Researcher: The binder covers a patch of strands and loop, rich in aromatic and other hydrophobic side chains, on a DUF2147 domain-containing protein from Flavobacteriaceae.

The target is: MKKSIILFLCLVFTGMNFHAQTVFGKWKTINDETGISHSIVEIYKDKETGEVKGKLVRMLKEEMQDKLCTLCEGDRKNEPLEGLLIMEGLEKQDSEYVGGVVMDPKTGKEYKCKIWVDEDNPDQLKVRGYMAFLYRTQVWERHK

The starting 64-residue minibinder is: SMFEAILRYFLREVKRRSGGEMDEEDAQKEALREAYRYLKRVGTPAALRMAEMARFAYDSLFGN

Predicted structure:
Amino acid sequence: MKKSIILFLCLVFTGMNFHAQTVFGKWKTINDETGISHSIVEIYKDKETGEVKGKLVRMLKEEMQDKLCTLCEGDRKNEPLEGLLIMEGLEKQDSEYVGGVVMDPKTGKEYKCKIWVDEDNPDQLKVRGYMAFLYRTQVWERHK
Amino acid sequence: SMFEAILRYFLREVKRRSGGEMDEEDAQKEALREAYRYLKRVGTPAALRMAEMARFAYDSLFGN
Repeated sequence: MKKSIILFLCLVFTGMNFHAQTVFGKWKTINDETGISHSIVEIYKDKETGEVKGKLVRMLKEEMQDKLCTLCEGDRKNEPLEGLLIMEGLEKQDSEYVGGVVMDPKTGKEYKCKIWVDEDNPDQLKVRGYMAFLYRTQVWERHK
Repeated sequence: SMFEAILRYFLREVKRRSGGEMDEEDAQKEALREAYRYLKRVGTPAALRMAEMARFAYDSLFGN
């Protein structure tokens, strides 16, 4: 009786100790109006600077794979979409990464941003972009 | 800023009229539309600049 109860409790606690998935890895961007994924973004910690960054690693439509960021400014102007740095400056704050900037390569516009993994679904990344106090939140899906 | 104060006013009014039942991002979207119309109607140079700021924010967050 006591041994069986202890074993059951240990199994329950062990099963309940899942570690939350991190923001790092590859994510499919999702157009929240159509539900269609257009690109893969990799979120990573830069080895040289320790900064959390996001790179567009793949365009999912074949015709977009050789396109350039014609509306980007500065160093990113006319750079290939694949390989483009689109997210930077994120700093960890509890379970979120905050204070960053995300750039939409379709428009060249930048937004302050924060990201976090959904507490209930570790395969969903919340990406919130701001303009002043206004915001829009996108949900990206983990790319396995 | 005056633009942010105007937006907060319209956001508060949109939420009040909907009884708090409108989705937050939908309320922001509507508040930008109302602010734009108001500022265009006022029509002073400063108001027209703020109307363009409202249009830019709408297009950036919810448009294009």

How do they meet?

Modeller: Binder helix 1 lies against the target's Phe133, helix 2 runs along Leu134 to Thr137, and helix 3 reaches Lys109, Tyr111, Met131 and Arg136. Every structure and binding outcome here is computed, with no measurements behind it. Swaps are always in the binder, and residues numbered above 100 are the target's.

Researcher: Glu25, in helix 2, touches Tyr135 and Arg136 and hydrogen-bonds to the Thr137 backbone. Glu25→Arg would impair recognition of the target. True?

Modeller: Not true; predicted recognition stays about steady. Arg gives up those contacts but forms a salt bridge with the target's Asp32, which may compensate. The starting design stays.

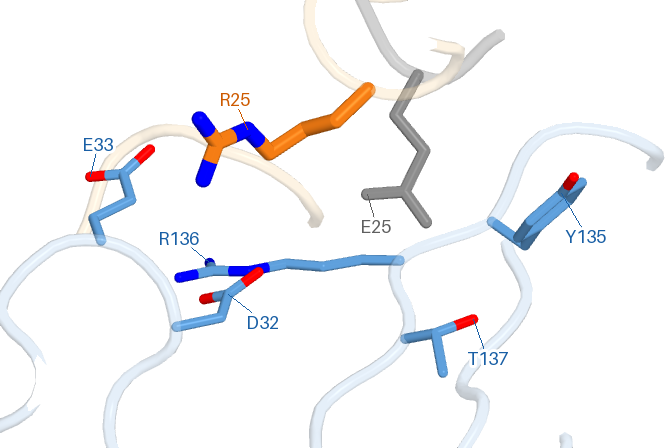
Glu25→Arg near the target's Asp32 and Tyr135 to Thr137, with the old side chain gray, the new one orange and target residues blue. Throughout, dashed lines are the polar contacts of just the one model drawn; the text counts only contacts that most of the models share.

Researcher: Glu4 and Arg8 rest against Phe133, and Glu24 against Tyr135. Would you expect Glu4→Arg, Arg8→Gln, Glu24→Tyr and Glu25→Asp together to destabilise the complex?

Modeller: Yes, it is likely destabilised. The first three keep their partners, but Asp25 loses Glu's contacts and sits near the target's Asp32. Repulsion may contribute, though no swap is isolated.

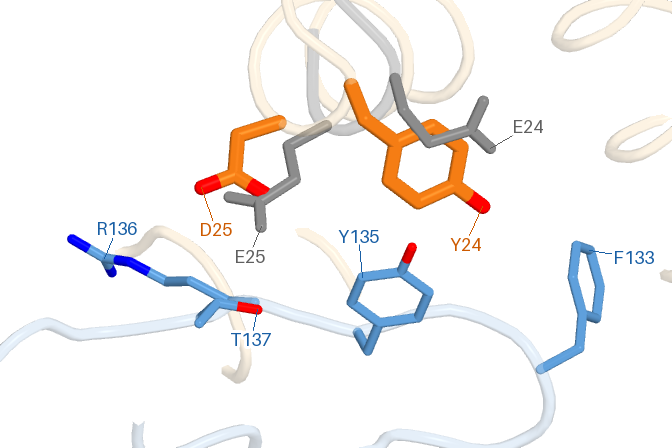
Glu25→Asp and Glu24→Tyr with Phe133, Tyr135, Arg136 and Thr137.

Researcher: In helix 3, Phe56 touches Lys109 and Met131, and Phe62 touches Arg136; Asn64, in the tail, has no lasting contact. Is a design with Glu24→Asp, Phe56→Tyr, Phe62→Tyr and Asn64→Gln worth synthesizing for tighter binding?

Modeller: Yes, likely worth it; this becomes the best design so far. Asp24 hydrogen-bonds to Tyr135, Tyr62 bonds to that residue's backbone, and the binder's Gln28 gains contact with it too. Both new tyrosines keep their old partners, and Gln64 stays free. Adding polar bonds while preserving ring contacts may explain the gain, but the credit is shared.

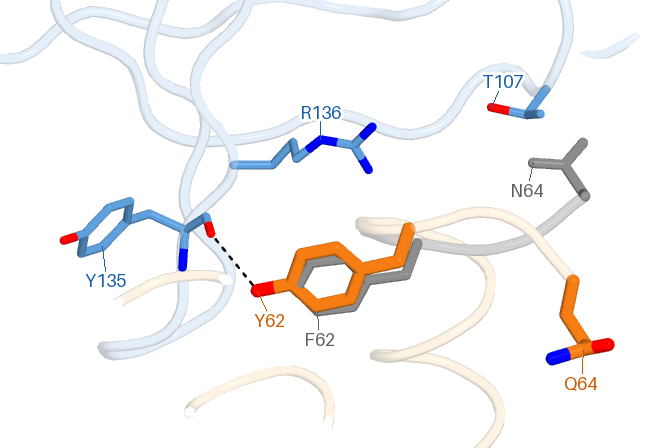
Phe62→Tyr and Asn64→Gln with Thr107, Tyr135 and Arg136.

Researcher: Asp24 now bonds to Tyr135. Judge Asp24→Tyr: does binding drop?

Modeller: Yes, predicted binding drops sharply. Tyr24 touches Tyr135 and bonds to the Phe133 backbone, and Leu7 reaches Leu134. However, Gln28's side contact with Tyr135, Tyr62's hydrogen bond and Leu61's contact with Tyr111 disappear. The bulky ring probably shifts the binder.

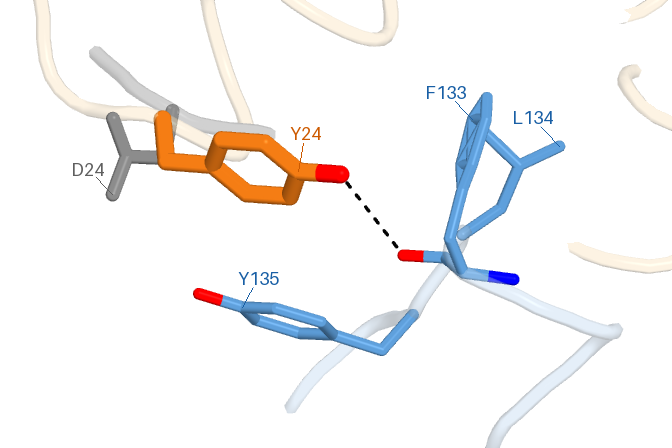
Asp24→Tyr with Phe133, Leu134 and Tyr135.

Researcher: Ala57, in helix 3, only grazes Met131 and Leu134. True or false: Ala57→Ile would boost affinity.

Modeller: True, predicted affinity goes up. Ile settles against Met131, probably filling hydrophobic space that a methyl group leaves empty. This is now the best design so far, and the next swaps build on it.

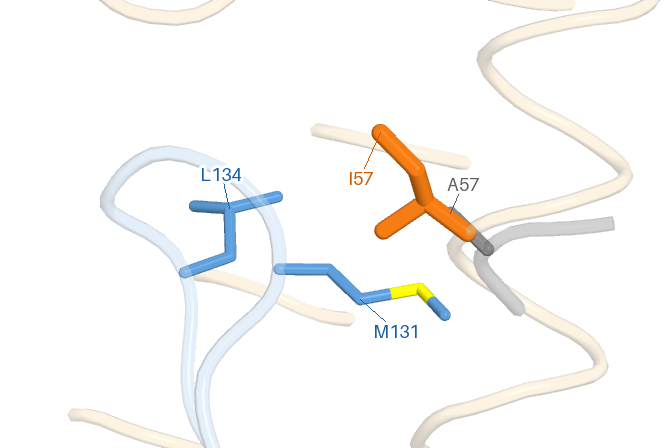
Ala57→Ile with Met131 and Leu134.

Researcher: Ser60 hydrogen-bonds to Lys109, bonds through its backbone to Tyr111, and touches Tyr111 and Met131. Ser60→Phe would impair recognition. True?

Modeller: True, recognition is predicted to suffer greatly. Phe touches all three residues but makes neither hydrogen bond, and Tyr56 loses Lys109. This spot seems to need something small and polar.

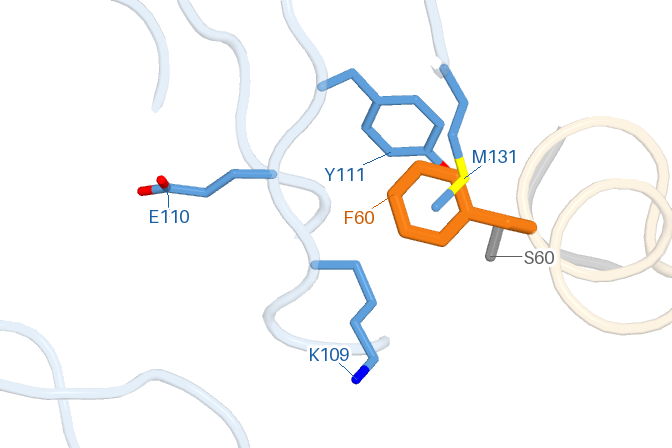
Ser60→Phe with Lys109, Tyr111 and Met131.

Researcher: Glu4 touches Phe133, Asp24 and Tyr62 bond to Tyr135, and Glu25 now bonds to both the backbone and side chain of Thr137. Would Glu4→Pro, Asp24→Lys, Glu25→Tyr and Tyr62→Lys destabilise the complex?

Modeller: Yes, likely severely. No reliable binding arrangement emerges, so new contacts can't be read. Several hydrogen-bonding groups change at once, and proline may disturb helix 1.

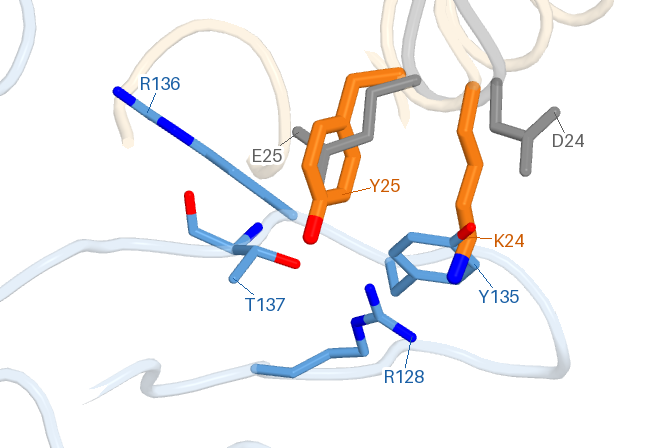
Glu25→Tyr and Asp24→Lys overlaid on the earlier pose, with Arg128 and Tyr135 to Thr137.

Researcher: Glu25 spans Tyr135 to Thr137. Is Glu25→Met alone worth synthesizing for tighter binding?

Modeller: No, it probably binds worse. Met keeps only the Arg136 contact. It presumably suffers because it loses the Thr137 bonds without gaining a salt bridge, as Arg does.

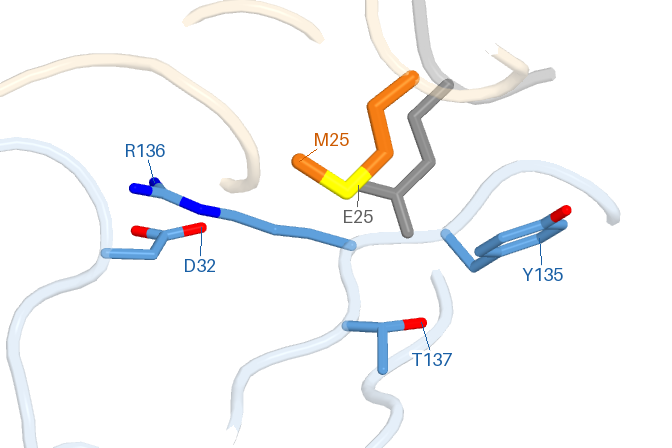
Glu25→Met with the target's Asp32 and Tyr135 to Thr137.

Researcher: Leu11 brushes Phe133, Gln28 touches Leu134 and Tyr135 and bonds to the latter's backbone, and Gly63 has no lasting contact. Judge Leu11→Met, Gln28→Asn and Gly63→Gln, with Glu25→Thr at the Thr137 contact: does binding drop?

Modeller: Yes, steeply in the prediction. Thr25 loses touch with the target, and Asn28 keeps the bond and Leu134 but no longer lies against Tyr135. Met11 only skims Phe133 and Leu134, while Gln63 stays free. Shorter side chains on helix 2 may be responsible.

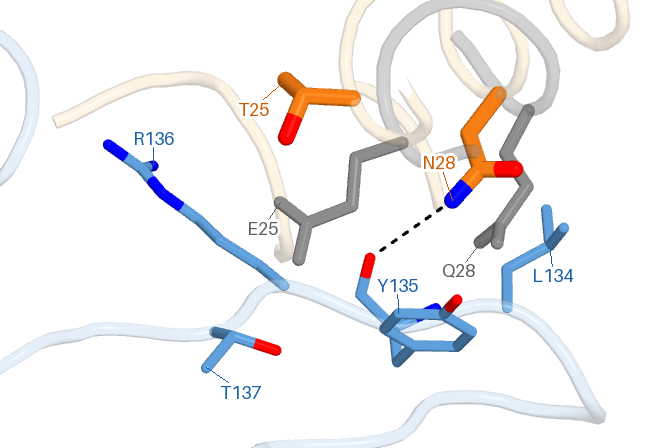
Gln28→Asn and Glu25→Thr with Leu134 to Thr137.

Researcher: Leu61 nestles among Tyr111, Met131, Leu134 and Tyr135, its backbone bonding to Arg136, while Tyr56 touches Lys109 and Met131. True or false: Leu61→Ser and Tyr56→Gln, with Glu25→Ile and Gln28→Tyr along the Tyr135 strand, would boost affinity.

Modeller: False; predicted affinity falls a long way, and the binder's placement becomes uncertain. Stripping hydrophobic bulk from helix 3 and hydrogen-bonding partners from helix 2 could both contribute.

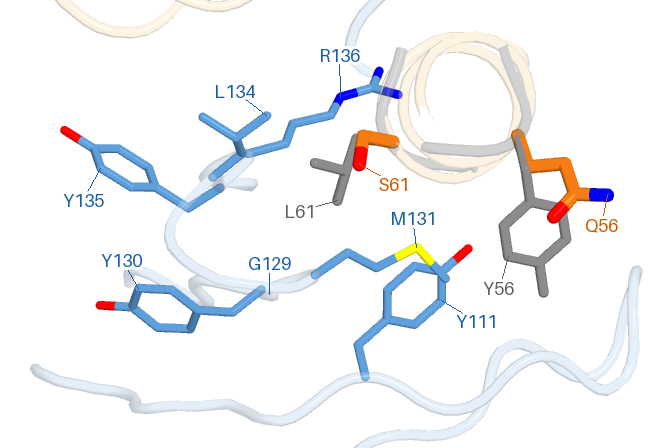
Leu61→Ser and Tyr56→Gln overlaid on the earlier pose, with Tyr111, Met131, Leu134 and Tyr135.

Researcher: Gln64 has no lasting target contact. Gln64→Arg would impair recognition. True?

Modeller: Not true; predicted recognition hardly changes. Arg finds no steady partner either, probably because the tail is loose. Gln64 stays.

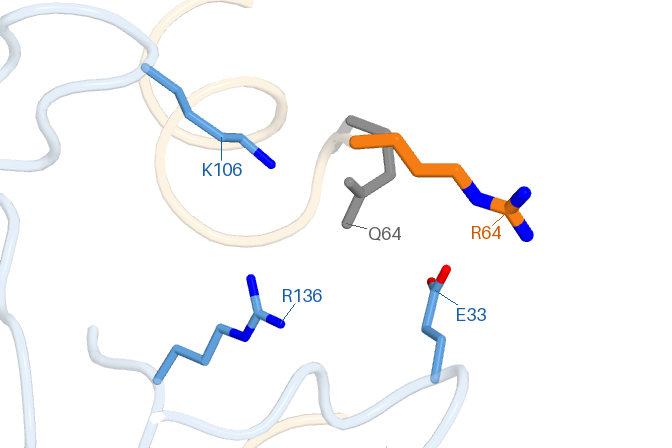
Gln64→Arg with the target's Glu33, Lys106 and Arg136.

Researcher: Arg8 and Leu11 face Phe133, Glu25 bonds to Thr137, and Ser60 to Lys109 and Tyr111. Would Arg8→Asp, Leu11→Glu, Glu25→Leu and Ser60→Asp destabilise the complex?

Modeller: Yes, likely by a wide margin, with no dependable docking. New acids beside a phenyl ring and the loss of Glu25's bonds are plausible causes, but can't be separated from Asp60's effect.

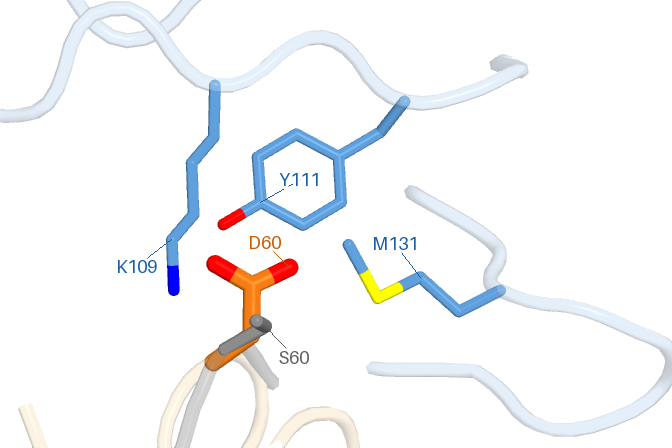
Ser60→Asp overlaid on the earlier pose, with Lys109, Tyr111 and Met131.

Researcher: Leu7 touches Phe133, Leu61 sits in its hydrophobic cluster, and Glu25 and Tyr62 bond to the Tyr135–Thr137 strand. Are Leu7→Pro, Glu25→Ala, Leu61→Trp and Tyr62→Leu together worth synthesizing for tighter binding?

Modeller: No, that design probably binds far worse. It docks differently: Trp61 meets Val102, Val127 and Gln138, Leu62 meets Val102, Asp104 and Trp140, Pro7 touches Leu134, and Ala25 has no partner. Trp may be too large for the original site, and proline may distort helix 1.

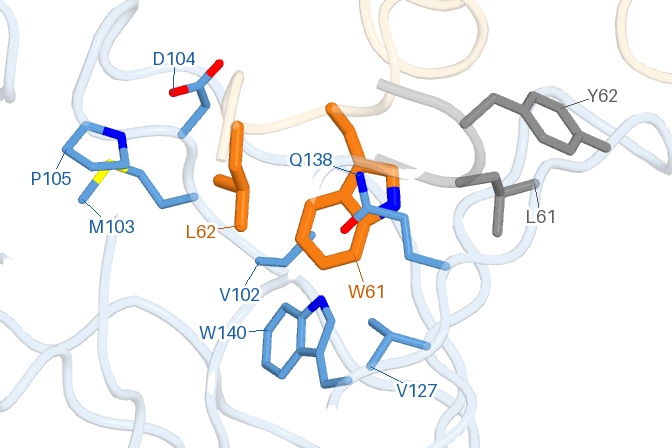
Leu61→Trp and Tyr62→Leu, the old binder overlaid on the new pose, with Val102, Asp104, Val127, Gln138 and Trp140.

Researcher: Glu25, Gln28, Leu61 and Tyr62 all hydrogen-bond to that same strand. Judge Glu25→Val, Gln28→His, Leu61→Asn and Tyr62→Leu: does binding drop?

Modeller: Yes, predicted binding drops heavily, and no trustworthy arrangement appears. The combination probably weakens both the strand bonds and the hydrophobic cluster.

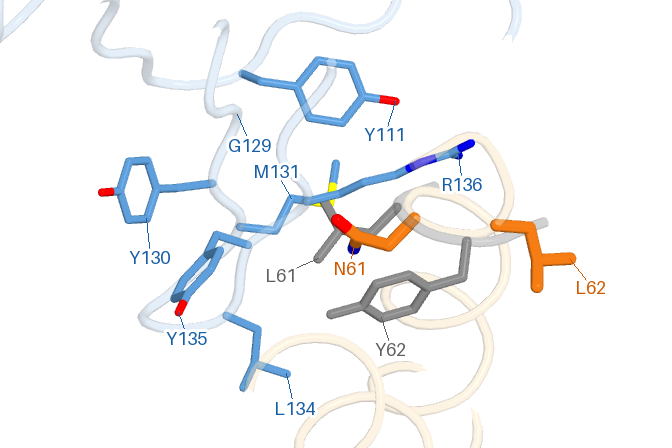
Leu61→Asn and Tyr62→Leu overlaid on the earlier pose, with Tyr111, Met131 and Leu134 to Arg136.

Researcher: Asp24 bonds to Tyr135. True or false: Asp24→Lys alone would boost affinity.

Modeller: False; predicted affinity stays about level, so Asp24 remains. Lys only grazes Tyr135, suggesting the bond is dispensable. That fits bulk being Tyr24's problem, since flexible Lys can move aside.

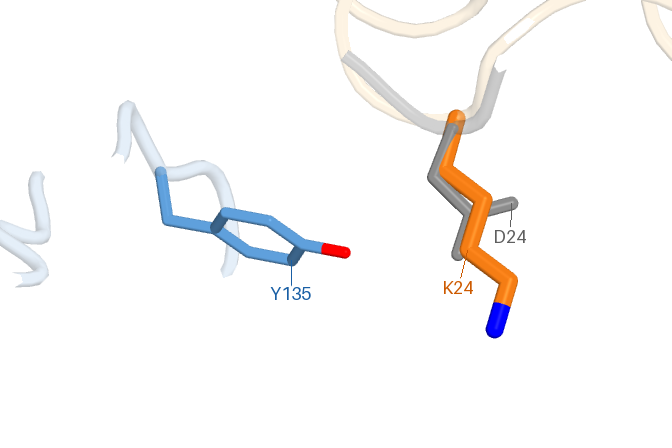
Asp24→Lys with Tyr135.

Researcher: Leu11, in helix 1, only brushes Phe133. Leu11→Gln would impair recognition. True?

Modeller: True, and the predicted loss is large. Gln still brushes Phe133, Ile57 gains Leu134, and Asp24 loses its bond. Those small changes don't explain it; perhaps Leu11 supports the binder's own fold.

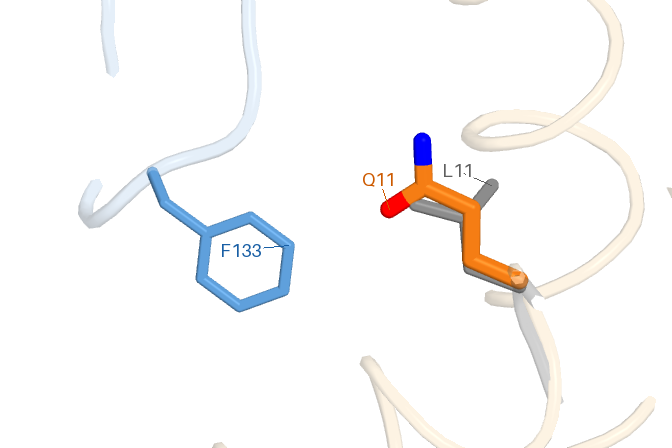
Leu11→Gln with Phe133.

Researcher: Gln28 lies against Leu134 and Tyr135 and bonds to the Tyr135 backbone. Would you expect Gln28→Lys to destabilise the complex?

Modeller: Yes, it is likely destabilised greatly. Lys keeps the bond but loses the close fit, while Asp24 loses its bond and Glu25 loses Tyr135 and Arg136. Gln's neutral amide probably helps seat helix 2.

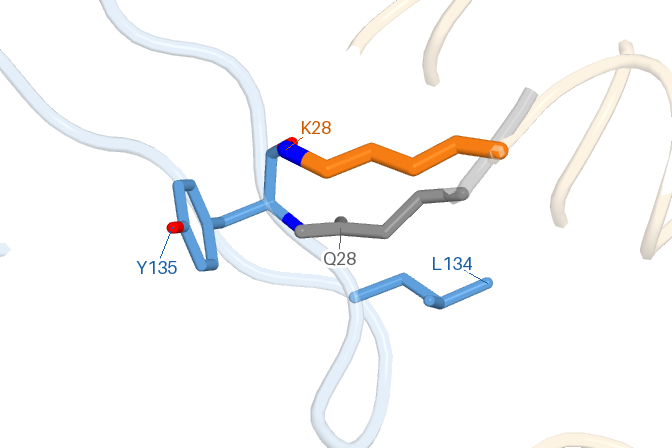
Gln28→Lys with Leu134 and Tyr135.

Researcher: Which design comes out best?

Modeller: The one carrying Glu24→Asp, Phe56→Tyr, Ala57→Ile, Phe62→Tyr and Asn64→Gln. It is predicted to bind far better than the start, with a confidently modelled interface.

Its sequence is: SMFEAILRYFLREVKRRSGGEMDDEDAQKEALREAYRYLKRVGTPAALRMAEMARYIYDSLYGQ

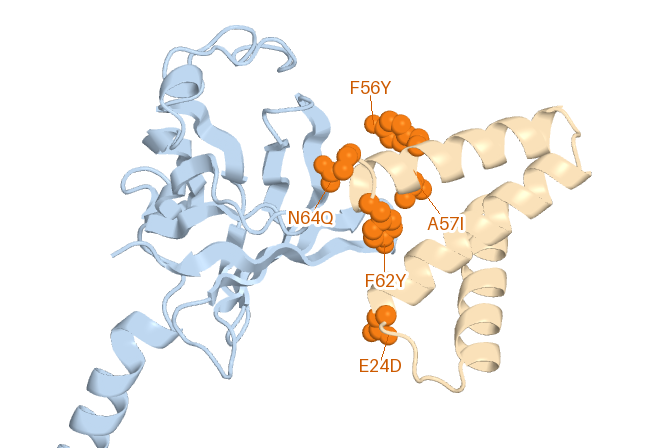
The whole final complex, with the target pale blue, the binder pale orange and side chains that differ from the start as orange spheres.

Researcher: What does this target want from a binder?

Modeller: The predictions favor hydrophobic cover over Met131 and Leu134, supplied by the binder's Ile57, Leu61, Tyr56 and Leu32, with helix 1 against Phe133. Around that they favor hydrogen bonds: small Ser60 to Lys109 and Tyr111, Gln28 and Tyr62 to the Tyr135 backbone, and Glu25 to Thr137, though Arg25 serves about as well in the starting design. Positions 24 and 64 tolerate a positive charge. They argue against aromatic rings at 24 or 60, Met at 25, Lys at 28, Gln in place of Leu11, and replacing several anchoring residues at once.